Reshaping a nanobody against a DUF493 protein

The target is a small DUF493 domain-containing protein from Pseudomonadota, and the sequence used may be just one domain of it. The site centers on a hydrophobic strand, with a helix on one side and further strands and loops on the other.

Target sequence: MVGPPSPLSFPTDYPVKVVGRPEDGFRARVHSIVLRHAPALDAERVTERPSANGKYVSISYVLVAESRAQIEALIAELQACDGVMMLL

Starting nanobody: QVQLQESGGGLVQPGGSLRLSCIASGRTFSIVNMGWFRQVPGKERTFVSGIKFSDDSTYYVNSVKGRFTISRDRAKNTVYLQMNSLKPEDTAVYYCAAQLRYEAPLYWGQGTQVTVSS

Modelled complex:
């Protein structure tokens, strides 16, 4: 018997990686979205890694998520953001 | 929940072609993008190509641009990767990936081996 997925217990560290093209203000747009949903984000928990040829960037955030609704709203806004290719 | 099934891998000579397919099932109406990653032994899985479902925009890593083409068939819930002018450096396990609306983690297929050797 397979049970349902375990729900997240809040608050929790929530890692998310935003992959996209670093053009036309991409970094500022993504950072602004994340800060609106997680204003207490610690700057030490933000890192960036370019792709091997510099065509894409991966911006990693480890935020403290307080609820499922917060996570869903954050993810939806990031998915709608111009230049965001995918989240990891 | 989404399940992904890759097919189309195999052994091919340099300069040859293969077409990979990935069939999605389950909550397919929630998919916002799909793509392909590849992994060689001892290295992390790396992005190859993707397609964003909202506007069908396509994305490619530089090393495959002009040789690989991603496309999809909306009616069949299938994404394709046409791989032309294959090189030994393209040898890897290729994984299909899908991202659902409101969810950051990717869903993955089990992978299909592509081997390019003389």
């Amino acid at each position: 018997m397979v049970g349902p997925p375990s729900p997240l217990s809040f608050p929790t560290d929530y890692p998310v990686k935003v992959v996209g093209r670093p053009e036309d203000g991409f970094r500022a747009r993504v950072h602004s979205i994340v800060l609106r949903h997680a204003p207490a984000l610690d700057a030490e928990r933000v890192t960036e890694r370019p792709s091997a040829n510099g065509k894409y960037v991966s911006i990693s955030y480890v935020l403290v998520a307080e609820s499922r609704a917060q996570i869903e709203a954050l993810i939806a806004e990031l998915q709608a953001c111009d230049g965001v290719m995918m989240l990891l | 929940q989404v399940q992904l099934q890759e097919s189309g891998g195999g052994l091919v000579q340099p300069g040859g072609s293969l077409r990979l397919s990935c069939i999605a099932s389950g909550r397919t109406f929630s998919i916002v993008n799909m793509g392909w990653f590849r992994q060689v032994p001892g290295k992390e899985r790396t992005f190859v190509s993707g397609i964003k479902f909202s506007d069908d925009s396509t994305y490619y890593v530089n090393s495959v641009k002009g040789r690989f083409t991603i496309s999809r068939d909306r009616a069949k819930n299938t994404v394709y990767l046409q791989m032309n002018s294959l090189k030994p450096e393209d040898t890897a396990v290729y994984y299909c990936a899908a991202q659902l609306r409101y969810e950051a983690p990717l869903y993955w297929g089990q992978g299909t081996q592509v081997t390019v050797s003389s």

Residues are numbered sequentially along each chain, not by an antibody scheme. All structures here are computed, as is every verdict on whether binding rises, falls or holds, and nothing is measured.

At the start, the binder's N33, K52 and Q99 hydrogen-bond to the target's backbone at M85, V84 and L87, respectively. Its framework residues F37 and F47 cover the target's M86 and M85, while CDR3 reaches Q79 on the target's helix. Each variant is built on the running best, initially this design, and compared with it.

Under N33→I and L106→I, the interface is predicted to become much weaker. The variant has no reliable docked structure. Isoleucine cannot make the side-chain hydrogen bond from N33 in CDR1 to the target's M85, and it reshapes the CDR3 leucine that lies against the target's L88. Either change could be responsible.

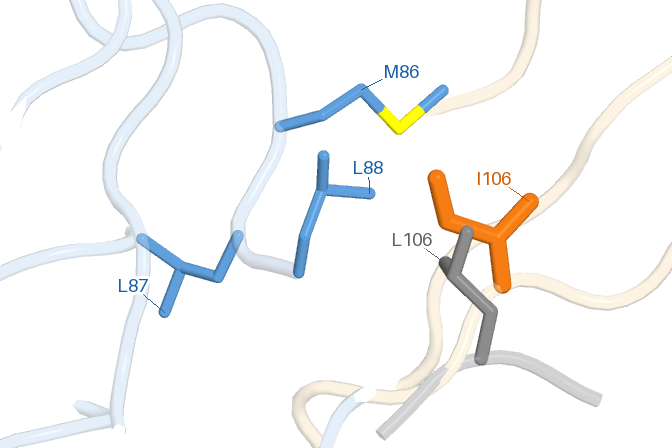
L106→I near the target's M86, L87 and L88, with the old side chain gray, the new one orange and the target blue. In every panel, a dashed line is a polar contact in that particular model; only those that persist from model to model count as bonds in the text.

The K52→W, R101→Y variant is expected to bind far less tightly than the running best. R101 only grazes the target's Q79, but K52 in CDR2 donates a hydrogen bond to the target's V84 backbone. A rigid indole may substitute poorly for a flexible amine, though the model offers no dependable placement to check.

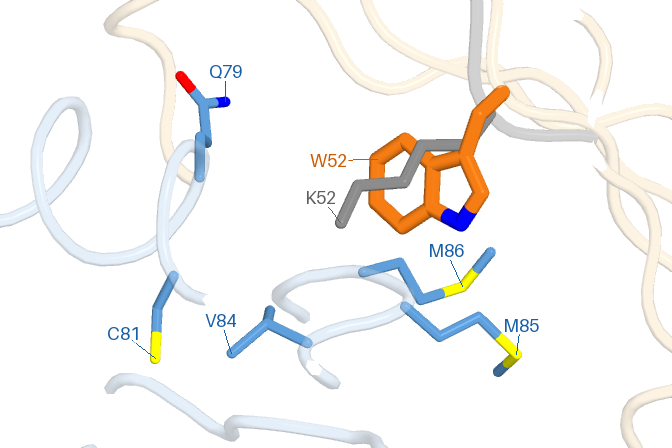
K52→W, overlaid on the earlier pose, near the target's Q79, C81, V84, M85 and M86.

If Y59→L, R101→G and E103→Q are applied, computed binding drops sharply. Y59 in CDR2 rests against the target's R21 and M85, while the other two residues merely brush the helix. Glycine could loosen CDR3, but with three mutations and no trustworthy complex, the cause stays open.

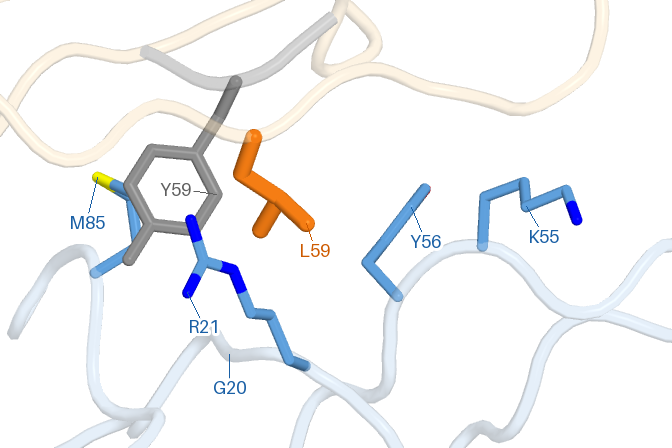
Y59→L among the target's G20, R21, K55, Y56 and M85.

The thing to know about Y102→Q is that it leaves the predicted interaction about the same. Glutamine gives up tyrosine's contact with the target's E72, yet still touches A76 and keeps the backbone hydrogen bond to Q79. The ring appears dispensable here, but with no gain the tyrosine stays.

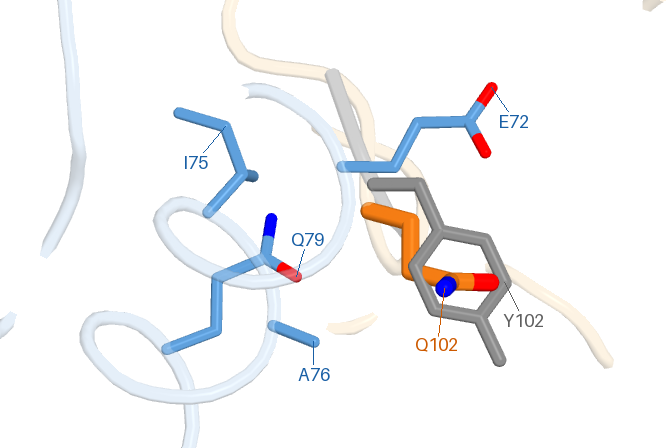
Y102→Q beside the target's E72, I75, A76 and Q79.

With T58→R, L100→I and L106→I, the binder is predicted to engage the target much less readily. No convincing pose emerges. Arginine brings positive charge near the target's R21, which T58 skims. Isoleucine branches close to the main chain, which might disturb the bond from the binder's L100 backbone to the target's Q79 or the fit of L106 against the target's L88.

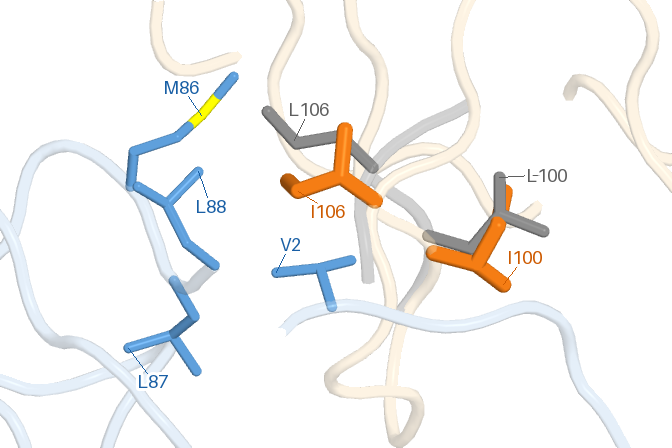
L106→I and L100→I with the target's V2, M86, L87 and L88.

Under K52→H and L100→Y, the modelled interface weakens greatly. Histidine is shorter than lysine and mostly uncharged, so it may miss the target's V84 backbone. Tyrosine adds bulk where the binder's main chain meets the target's Q79. The docking is too uncertain to test either idea.

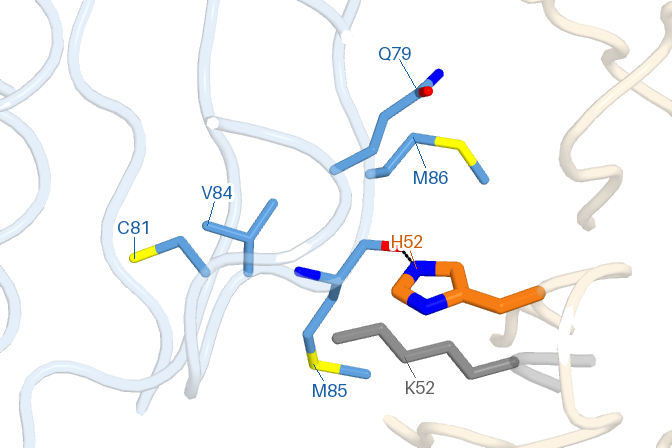
K52→H near the target's Q79, C81, V84, M85 and M86.

The Y59→V, R101→P, L106→M variant is predicted to bind far less tightly, and cannot be placed with confidence. Valine has less reach than tyrosine toward the target's R21 and M85, and methionine alters the contact with its L88. Proline constrains CDR3 between two residues whose backbones bond to the target's Q79.

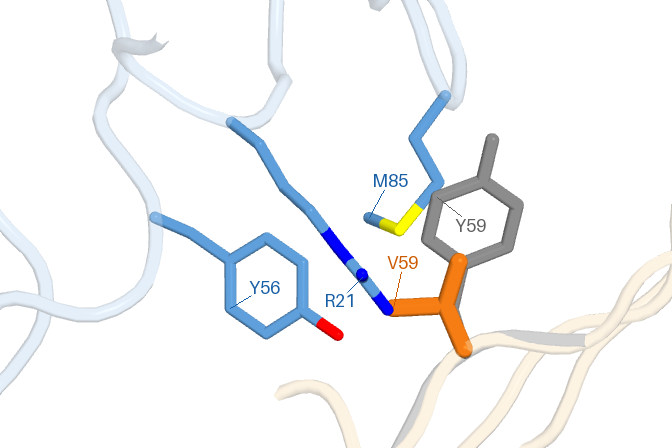
Y59→V, overlaid on the earlier pose, near the target's R21, Y56 and M85.

If Y102→N is applied, binding is expected to go down. The model no longer settles on a pose. Asparagine is one methylene shorter than the tolerated glutamine, so it may put a polar group where the target's A76 is better met by carbon.

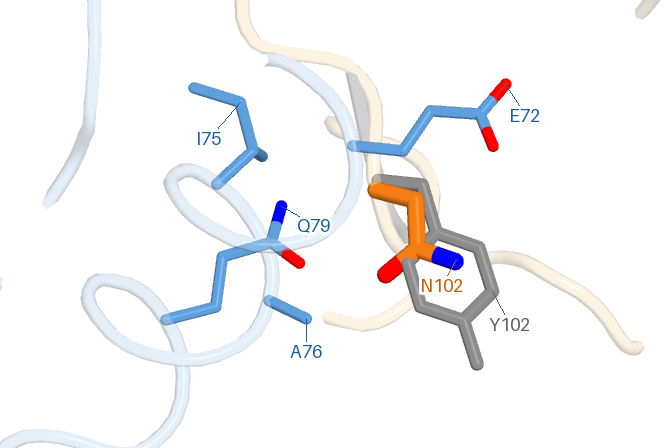
Y102→N beside the target's E72, I75, A76 and Q79.

The pair N33→R and Q99→W greatly weakens the predicted interaction. Both replace amides that hydrogen-bond to the target's strand, at M85 and L87, with much larger groups. Crowding is plausible, though no reliable structure confirms it.

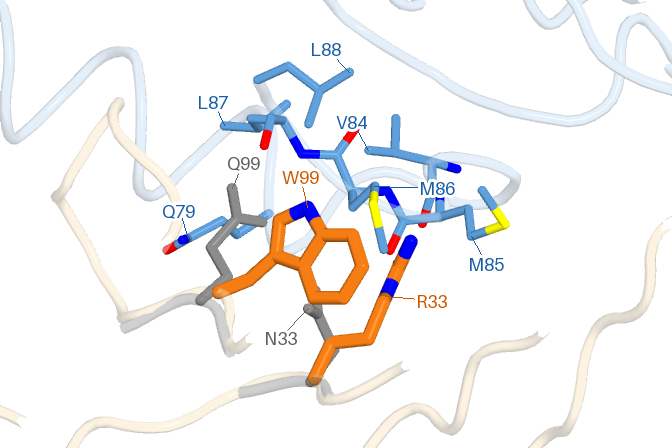
Q99→W and N33→R, overlaid on the earlier pose, along the target's Q79 and V84 through L88.

With N33→A and T58→V, the binder is predicted to engage the target more readily. Alanine trades the hydrogen bond to the target's M85 for nonpolar contact with M86. V58 makes a backbone hydrogen bond to the target's R21, which threonine only skimmed. The binder's Y59 also gains contact with the target's G83, and its L106 with M86. This suggests closer seating, though neither mutation can take sole credit. Both enter the running best.

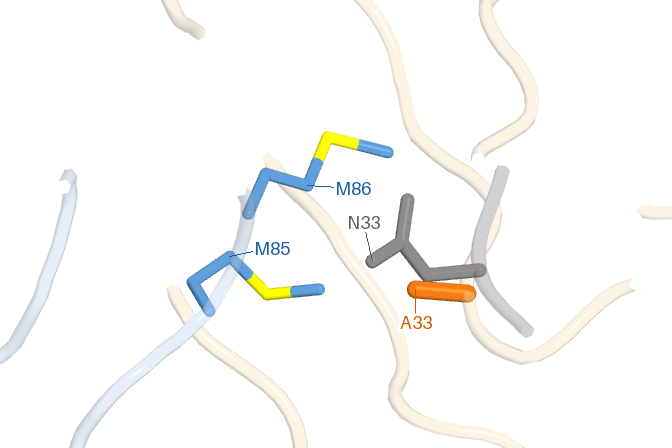
N33→A beside the target's M85 and M86.

Under Y102→I, the computed interface becomes much weaker. In the running best, this tyrosine touches the target's M1 and A76 and bonds through its backbone to Q79, whereas the variant has no dependable pose. Since glutamine was tolerated earlier, shape may matter more here than hydrophobicity.

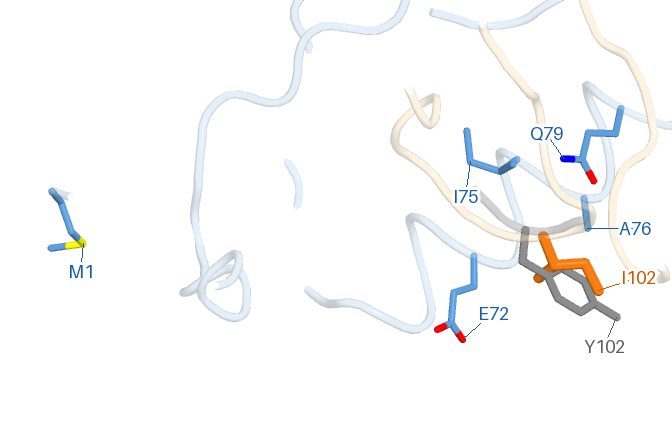
Y102→I with the target's M1, E72, I75, A76 and Q79.

The Y59→L variant is expected to bind more tightly than the running best. Tyrosine lay against the target's R21, G83 and M85, while leucine keeps M85 and shifts toward G20 and Y56. A compact aliphatic group seems to suit this patch, even though the binder's F47 loses contact with the target's M85, and its L106 with M86. The same mutation appeared earlier in a losing trio on a different background, which shows how little a combined result says about one member. L59 is carried forward.

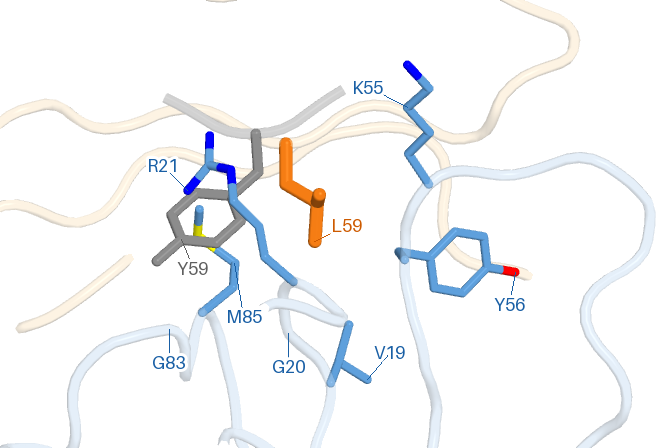
Y59→L among the target's V19, G20, R21, K55, Y56, G83 and M85.

If I51→A, K52→F and V58→W are applied, predicted binding falls steeply. By now the binder's K52 bonds to the target's backbone at Q79, C81 and V84, which a phenyl ring cannot do. The variant also trims a slight contact with the target's M85 and adds bulk beside R21. Without a credible pose, these effects cannot be separated.

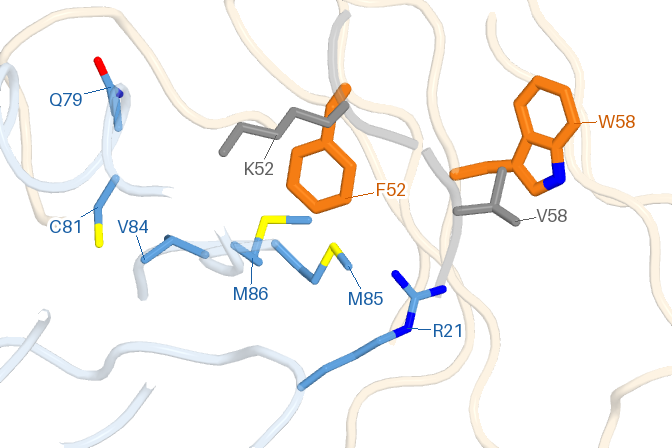
K52→F and V58→W near the target's R21, Q79, C81, V84, M85 and M86.

Together, L59→T and Y102→L weaken the modelled interaction. Threonine hydrogen-bonds to the target's R21 and still touches M85, but leaves G20 and Y56. L102 preserves the contacts with the target's A76 and Q79, although the neighboring E103 loses a backbone bond to Q79. The new hydrogen bond apparently does not repay these losses.

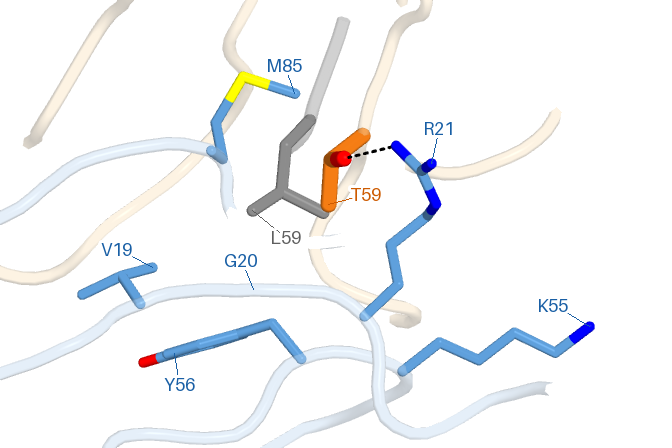
L59→T among the target's V19, G20, R21, K55, Y56 and M85.

With A33→V and L59→D, the binder is predicted to engage the target far less readily. Valine still touches the target's M86, and aspartate forms a salt bridge with R21 while abandoning G20 and Y56. Some contacts appear elsewhere, but the binder's F37, E103 and A104 lose theirs with the target's L88, Q79 and I75, respectively. A charge beside hydrophobic M85 may be costly, or valine may shift the binder.

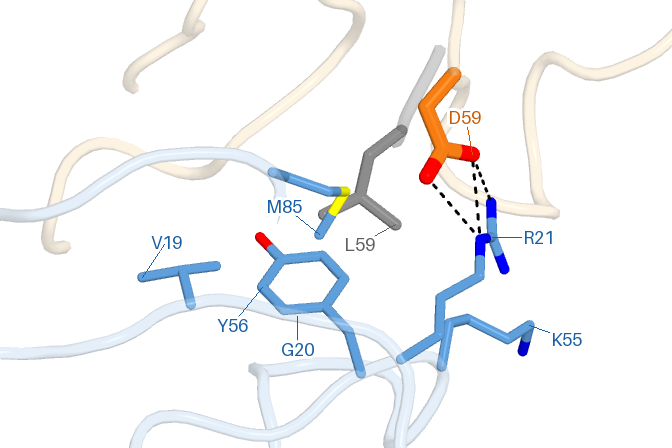
L59→D among the target's V19, G20, R21, K55, Y56 and M85.

Under K52→R, L59→Y and Y102→G, the interface is expected to become much weaker. Arginine keeps the bonds to the target's C81 and V84 but loses Q79 and M85. Tyrosine gives up the target's G20 and Y56, and glycine retains the backbone bond to Q79 with no side chain to cover A76. The binder's E103 also lets go of Q79, so the loss may be cumulative.

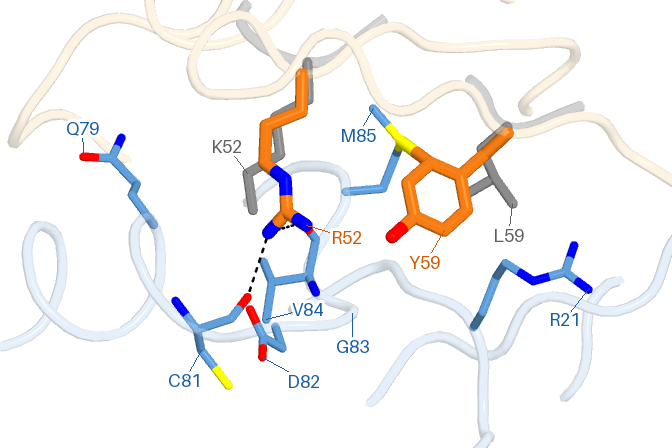
K52→R and L59→Y with the target's R21, Q79 and C81 through M85.

The L100→H, E103→R, A104→Q variant is predicted to bind more tightly than the running best. H100 keeps the backbone bond to the target's Q79, while R103 loses its own and only grazes the helix. The largest change is at 104, where alanine touched just the target's I75. Glutamine extends among the target's Y14, V16, I75, L87 and L88, hydrogen-bonding to Y14 and to the backbones of P15 and L88. Elsewhere, the binder's L59 adds contact with the target's R21, and its Q99 leaves M86. Q104 is the likeliest source of the gain, but it is not tested alone. All three mutations are kept.

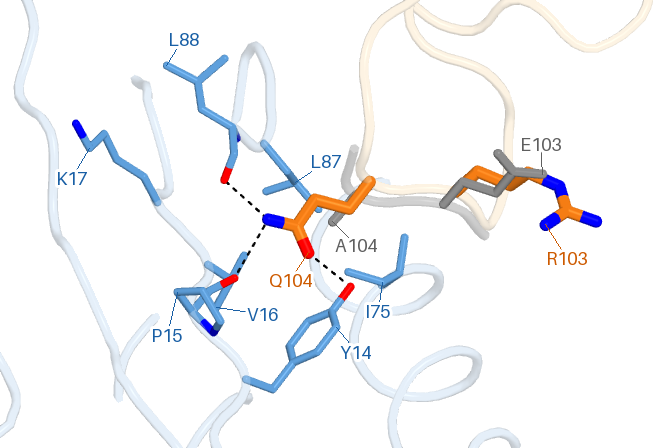
A104→Q and E103→R with the target's Y14 through K17, I75, L87 and L88.

If L59→Y is applied, computed binding goes down sharply. Leucine fits against the target's G20, R21, Y56 and M85, and restoring tyrosine leaves no reliable pose. The starting design accommodated this ring, so the remodelled interface may have less room for it.

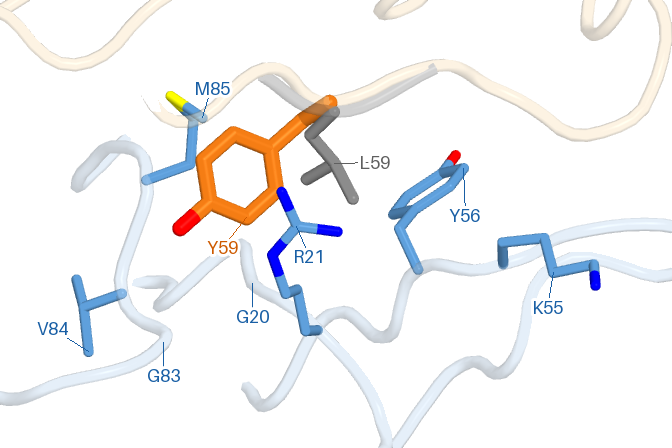
L59→Y, overlaid on the earlier pose, near the target's G20, R21, K55, Y56 and G83 through M85.

The pair G50→R and L59→F greatly weakens the predicted interaction. Arginine puts a long, charged chain where glycine just grazes the target's M85, and phenylalanine returns a ring to the patch by the target's G20 and Y56. Both could crowd the site, but the placement is too doubtful to tell.

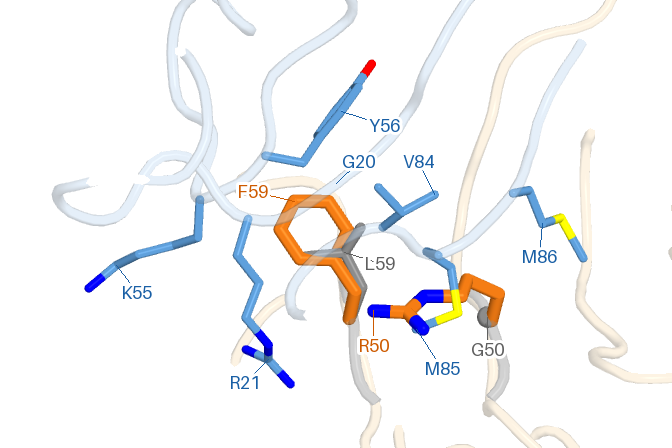
L59→F and G50→R, overlaid on the earlier pose, near the target's G20, R21, K55, Y56 and V84 through M86.

The best design overall carries N33→A, T58→V, Y59→L, L100→H, E103→R and A104→Q. It is predicted to bind far better than the start, with moderate confidence in the modelled interface.

Final nanobody: QVQLQESGGGLVQPGGSLRLSCIASGRTFSIVAMGWFRQVPGKERTFVSGIKFSDDSVLYVNSVKGRFTISRDRAKNTVYLQMNSLKPEDTAVYYCAAQHRYRQPLYWGQGTQVTVSS

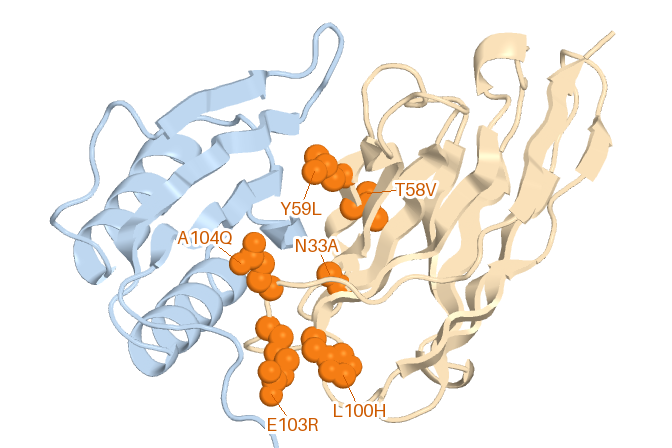
The whole final complex, with the target pale blue, the binder pale orange and side chains that differ from the start as orange spheres.

The predictions favor a binder that covers the target's M85 to L88 strand with nonpolar side chains, here A33, F37, F47, L59 and L106, and supplies well-placed partners for the target's exposed backbone. Lysine at 52 serves the target's Q79, C81 and V84, glutamine at 99 serves L87, and glutamine at 104 reaches the pocket by Y14. Binder positions 58, 100 and 102 hydrogen-bond through their main chain, to the target's R21 and Q79. Side chains can still matter there, since 102 accepts tyrosine or glutamine but fares worse with asparagine or isoleucine.

The clearest single preference is leucine over tyrosine at 59. On the less certain evidence of combined mutations, the predictions also disfavor replacing K52, enlarging residues 33, 50, 58 or 99, altering R101 or L106, and giving up nonpolar contact at 59 for a hydrogen bond or salt bridge to the target's R21.